Tuning a minibinder against a DUF306 domain-containing protein

The target, a DUF306 domain-containing protein: MKLSSKKLLAALSLPMLMTACASNGDDVKEITAADLQHHNWSLISVDGKAVTAEEGQALPNLEVGEKMTANGNAGCNNFFGQAELKNNQFRIEKMALTMKMCMGESMDVEQAFSQTLSDWSDMTLTKDGLVLKNDAHTLTFKLSDWK

The starting minibinder, 67 residues long: SDVELRVKEVDDGYEYLLASDDPELITLFLKMMKILKKKVLKNPGKAKEYQKELKDFLEDFVKKYNQ

Predicted complex (target, then binder):
Amino acid sequence: MKLSSKKLLAALSLPMLMTACASNGDDVKEITAADLQHHNWSLISVDGKAVTAEEGQALPNLEVGEKMTANGNAGCNNFFGQAELKNNQFRIEKMALTMKMCMGESMDVEQAFSQTLSDWSDMTLTKDGLVLKNDAHTLTFKLSDWK
Amino acid sequence: SDVELRVKEVDDGYEYLLASDDPELITLFLKMMKILKKKVLKNPGKAKEYQKELKDFLEDFVKKYNQ
């Protein structure tokens, strides 16, 4: 709560607002580990700009496993670590990342992706995807299990 | 918390694995890789020199950071 905005802090201080989460009807109000486990999400935009994959390459992705393991590709480099979820906030603890020089244009996307996942961000989850938002970036993902 | 850096020498430079709880370190190392790319593209004949300079810098940085 105190990790997001003062508006959220104010809403939590009043018992009469106990059901008034920021909702658009489709959002999961209280995100659990079970909501994330066994799913894969592909990154479709950074800060409102569409992310495009080069021919023959997949979009950056985030996969969460049974024991809250996290892994995926941040654009050029692969990552893995332990996902943490608390009060609808998400991060990858002790994020491990390969570091190679990337010849494509994806280094700005990779930097935003890795910065956002390596620190706490606010998660919004729907049946179709998720959004991770912090003070610097907004990452929008679509659900892409199996494909 | 400490940062872990593993380095493997390969035919045309180095491969790295970085693990850290510090998002600023993640960001810094990615920025250093972008700088390396720019230097190599401007002067490909010095690519090995630039890669060695970065490797030495990163290893020294990690030692000091973990002190």

The binder's second strand pairs, backbone to backbone, with the target's M95 to M99. Its first helix lies across the target's methionine-rich loop (M99 to M103) and the helix beyond it (M107 to S118).

All structures and outcomes here come from computation, not experiment. Each round mutates the parent sequence, meaning the best binder so far.

1. Is A19E, at a strand position resting on target A96, harmful or helpful to the complex? Prediction: Roughly neutral, so the parent sequence stays. Glutamate still touches A96 and gains no charged partner, which suggests there is room for a longer side chain but little reward for the charge.

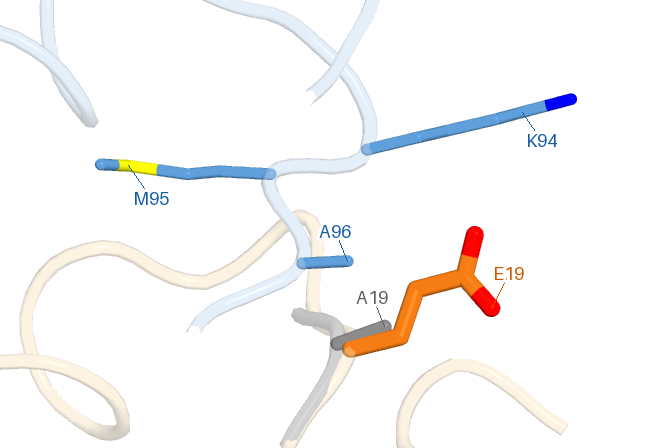
A19E beside target K94, M95 and A96, with the old side chain gray, the new one orange and target residues blue. These views use one predicted model apiece and draw its polar contacts as dashes; the text counts only contacts that most of the models share.

2. How does binding fare with M33I, which replaces a helix methionine lying against target K100 and M101? Prediction: Essentially unchanged, and the mutation is not kept. Isoleucine holds on to M101 and trades K100 for M107, apparently an even exchange.

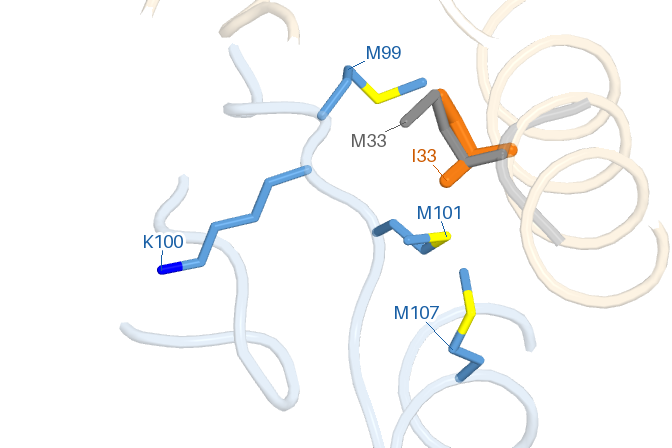
M33I with target M99, K100, M101 and M107.

3. Is binding worse or better with S20Q, where the serine's backbone hydrogen-bonds to that of target M95? Prediction: Worse. Glutamine still bonds to the M95 backbone, but the backbone-to-backbone link is gone. The longer side chain may unsettle this end of the paired strands.

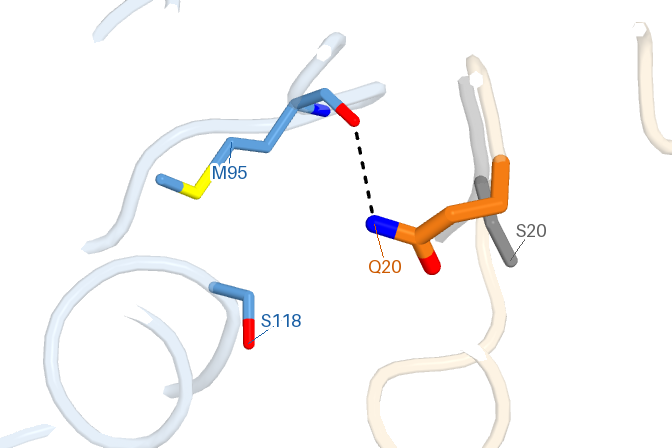
S20Q with target M95 and S118.

4. Is binding lost with A19S and P23K, replacing the strand alanine on target A96 and a helix proline on target S118 and D119? Prediction: Yes, it declines. Serine keeps the A96 contact, while lysine forms a salt bridge with D119 and leaves S118. The new charge pair seems not to cover the cost, though neither mutation can be blamed alone.

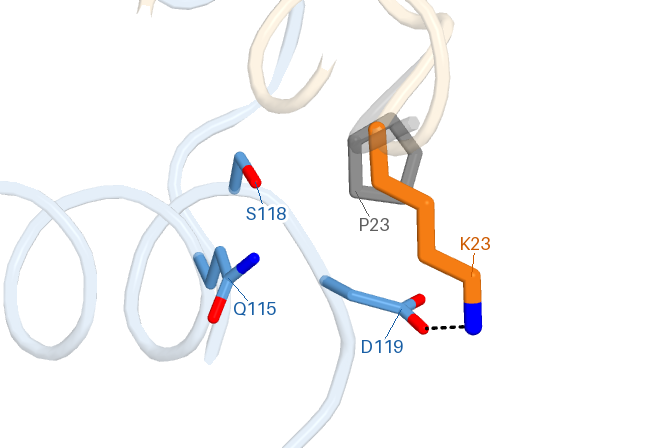
P23K with target Q115, S118 and D119.

5. Binder L18 pairs with the backbone of target L97 and leans on M99. In the helix, binder K37 touches target M101 to M103 and hydrogen-bonds to the backbone of C102, M103 and G104. What affinity change is expected from L18K with K37L? Prediction: A large decrease. The variant cannot be placed reliably on the target, so there are no contacts to show which mutation is responsible.

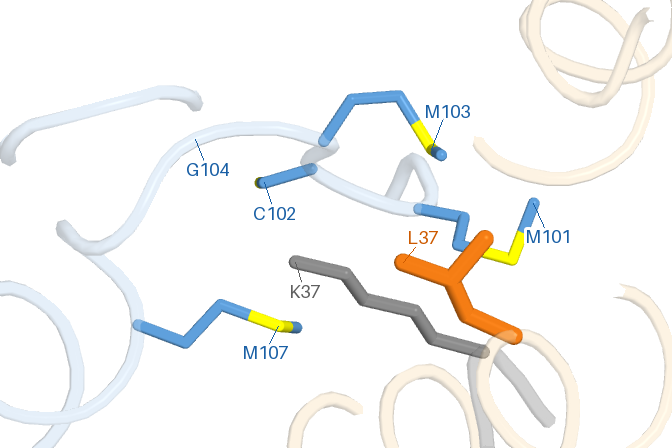
K37L, laid onto the parent's pose, with target M101 to G104 and M107.

6. What is the verdict on A19I with S20T, at the strand positions that touch target A96 and pair with target M95? Prediction: A help, and both enter the parent sequence. The old contacts persist, and binder L17 now reaches A96, though it also did so in rounds that brought no gain. Both new residues are beta-branched, a shape that favors strands, so they may steady the pairing.

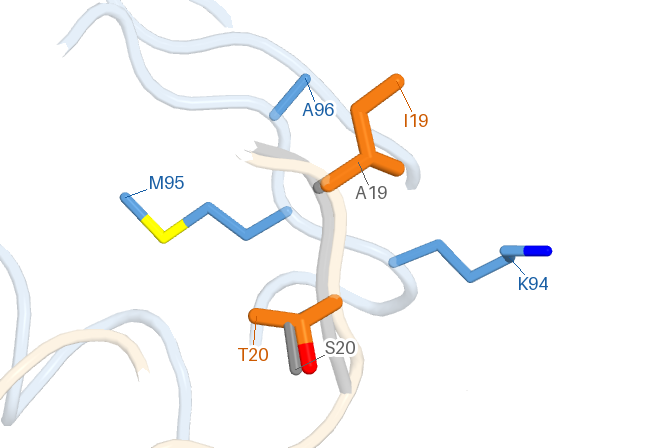
A19I and S20T with target K94, M95 and A96.

7. Is L18P harmful or helpful, given that the leucine pairs with target L97 and rests on M99? Prediction: Very harmful. No dependable bound arrangement emerges. Proline lacks a backbone amide hydrogen and fits strands poorly, so it probably breaks the pairing in the middle.

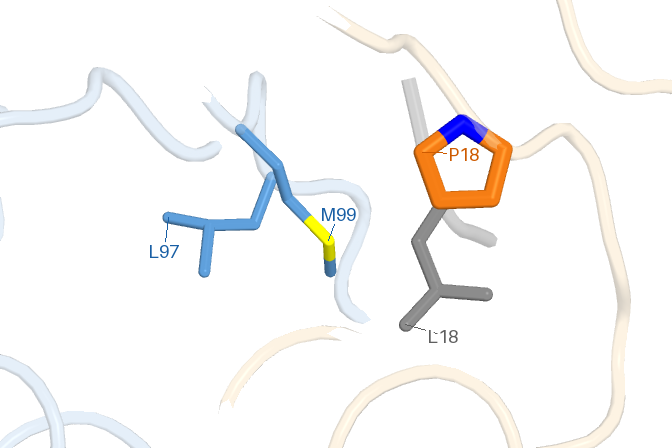
L18P with target L97 and M99.

8. What happens to binding with Y16F and T20S, where the tyrosine pairs with and lies against target M99, and the threonine pairs with target M95? Prediction: It is impaired. Both positions keep their contacts, but the binder's helix loses contacts with target Q111, S114 and S118. Giving up a strand-favoring threonine may matter, although this round cannot separate the two mutations.

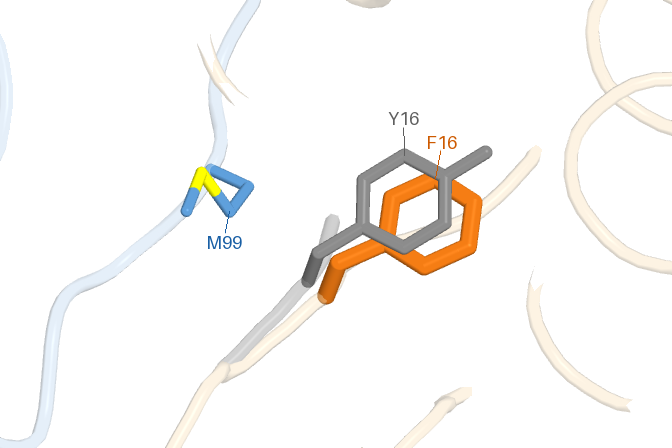
Y16F with target M99.

9. Is binding worse or better with K37L alone, replacing the lysine that hydrogen-bonds to the target loop at C102, M103 and G104? Prediction: Better, and K37L is carried forward. Leucine gives up those bonds and sits against target M101 and M103. A nonpolar side chain plausibly suits these methionines better than a charged one. This also points to L18K as the likely problem in round 5.

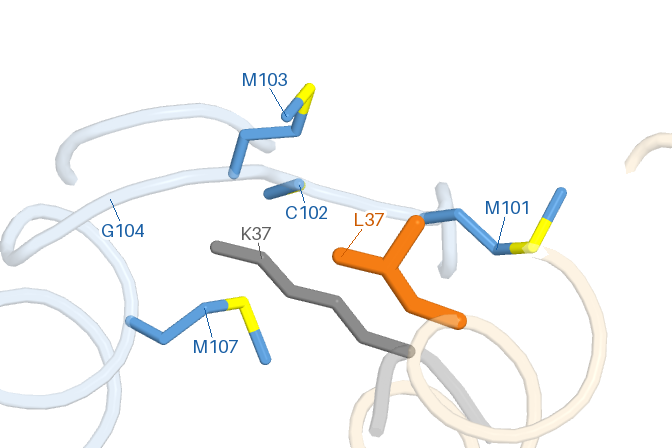
K37L with target M101 to G104 and M107.

10. Binder L18 meets target L97 and M99, while binder L30 reaches from the helix to L97, M99, E110 and Q111. Is binding lost with L18A plus L30F? Prediction: Yes, it weakens. Alanine retains its partners, but phenylalanine swaps M99 for S114, and binder M33 shifts from target K100 and M101 to M107. The ring may displace the helix, or alanine may cover M99 less well.

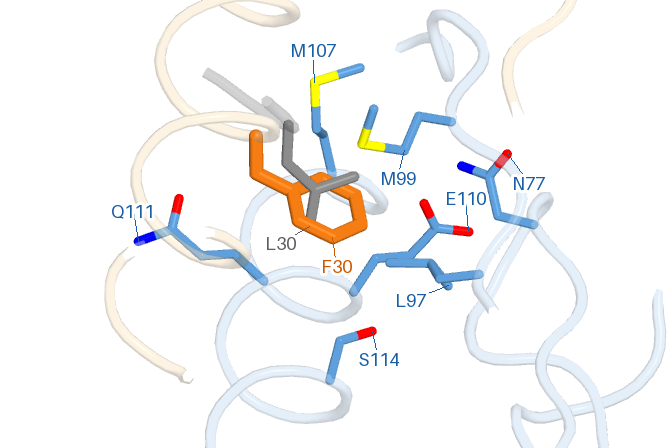
L30F with nearby target residues, including L97, M99, E110, Q111 and S114.

11. What is the expected affinity change for L17F, at a strand leucine nestled against target F80, A96, L97 and T98? Prediction: A large decrease. Phenylalanine touches the same residues, so the contacts do not explain the drop. Perhaps the rigid ring fits poorly in a space that suits leucine.

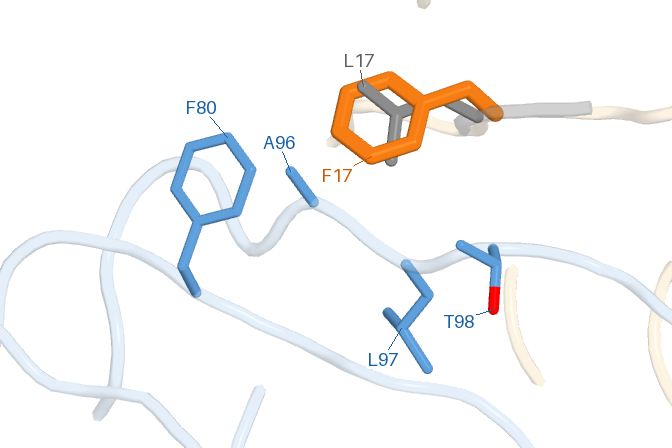
L17F with target F80, A96, L97 and T98.

12. Is I19W, replacing the strand isoleucine on target K94 and A96, a help, a hindrance or neither? Prediction: A major hindrance. Tryptophan keeps both neighbors and adds a hydrogen bond to the K94 backbone, but binder L17 loses touch with target F80. The bulky ring may lever the strand out of position.

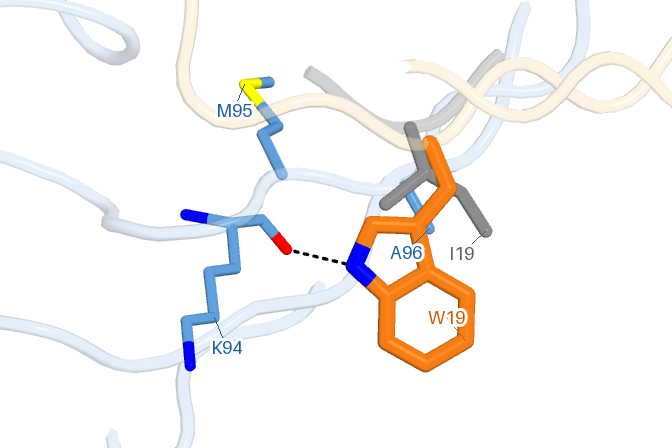
I19W with target K94, M95 and A96.

13. Is T27G harmful or helpful, at a helix position that only grazes target Q111 and Q115? Prediction: Helpful, and it joins the parent sequence. Glycine makes just as little contact, but the backbone of binder P23 now hydrogen-bonds to Q115, and binder I26 meets target S114. Glycine usually destabilizes helices, yet removing the side chain here may let the two helices settle closer.

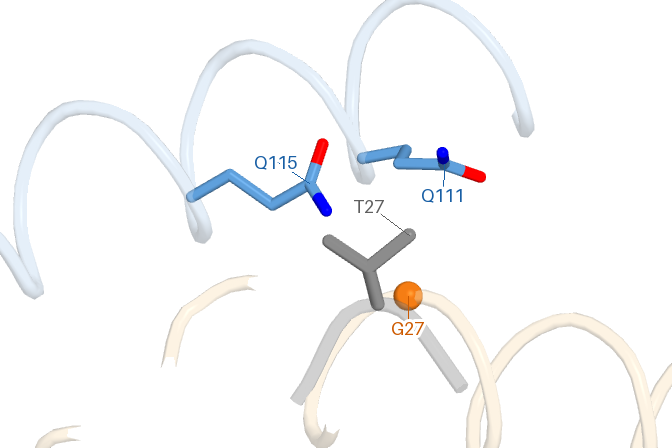
T27G with target Q111 and Q115.

14. How does binding respond to Y16F alone, which takes the hydroxyl off the ring lying on target M99? Prediction: It is about the same, so tyrosine stays. Phenylalanine preserves both the backbone bond and the packing, suggesting that the hydroxyl is dispensable. T20S becomes the likelier cause of the decline in round 8, although the parent sequence has changed since then.

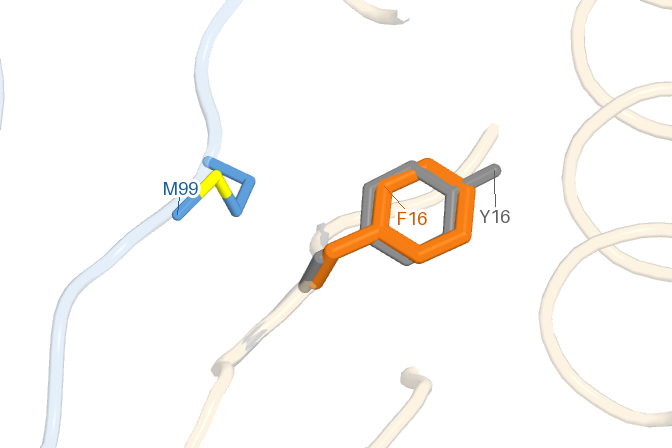
Y16F next to target M99.

15. Is binding worse or better with L30D, where the helix leucine now contacts target M99, E110 and Q111? Prediction: Far worse. Aspartate touches target M107 instead and puts its negative charge near that of E110, while binder M33 loses target M101. Repulsion and lost nonpolar packing probably both contribute.

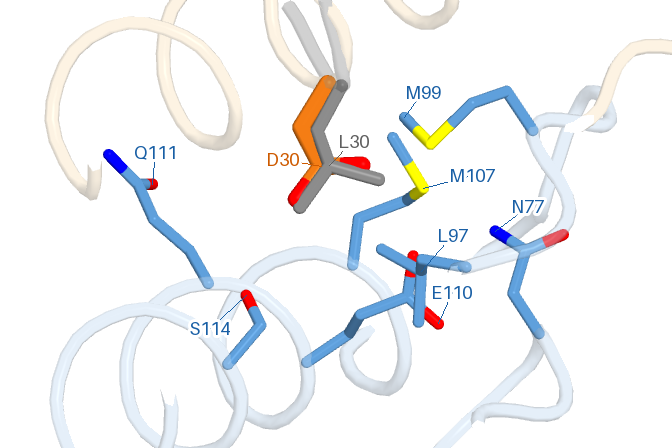
L30D with nearby target residues, including M99, M107, E110 and Q111.

16. Is binding lost with M33L, at the helix methionine spanning target M99, K100 and M101? Prediction: Yes, it falls sharply. Leucine keeps only M99, and a salt bridge gained between binder K34 and target D108 does not compensate. Isoleucine retained M101 and was tolerated in an earlier parent, so reaching M101 may be what counts.

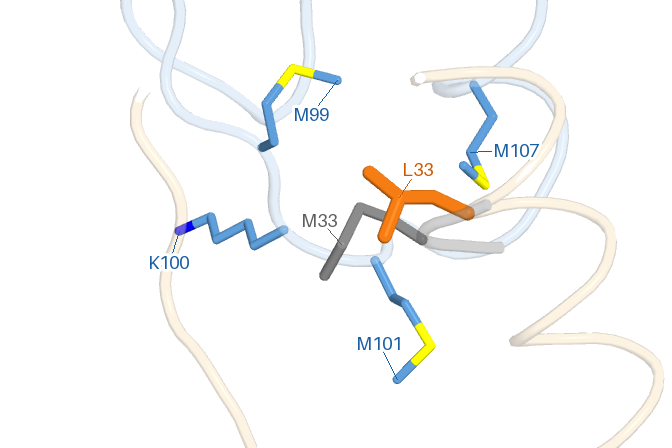
M33L with target M99, K100, M101 and M107.

The best design carries A19I, S20T, T27G and K37L. It is predicted to bind far better than the starting sequence, with a confidently modelled interface.

Its sequence: SDVELRVKEVDDGYEYLLITDDPELIGLFLKMMKILLKKVLKNPGKAKEYQKELKDFLEDFVKKYNQ

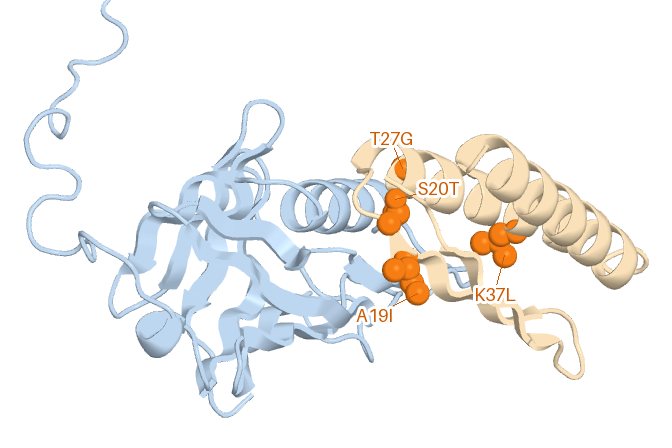
The final complex, with the target pale blue, the binder pale orange and the mutated side chains as orange spheres.

So what does this target want? The predictions favor a binder strand at positions 16 to 20 that pairs without interruption with target M99, L97 and M95. Tyrosine or phenylalanine serves at 16, leucine is preferred at 17 and 18, and beta-branched isoleucine and threonine do well together at 19 and 20. They disfavor large rings at 17 and 19, glutamine at 20, and proline or, probably, lysine at 18.

On the binder's helix, the predictions favor nonpolar side chains facing the target's methionines: leucine at 30 against M99, methionine at 33 reaching M101, and leucine at 37 against M101 and M103. Glycine at 27 appears to leave room for the target's helix. Aspartate at 30, close to target E110, and leucine at 33 are the choices to avoid. Across this modelled interface, intact backbone pairing and well-fitted nonpolar contacts seem to count for more than extra hydrogen bonds or salt bridges.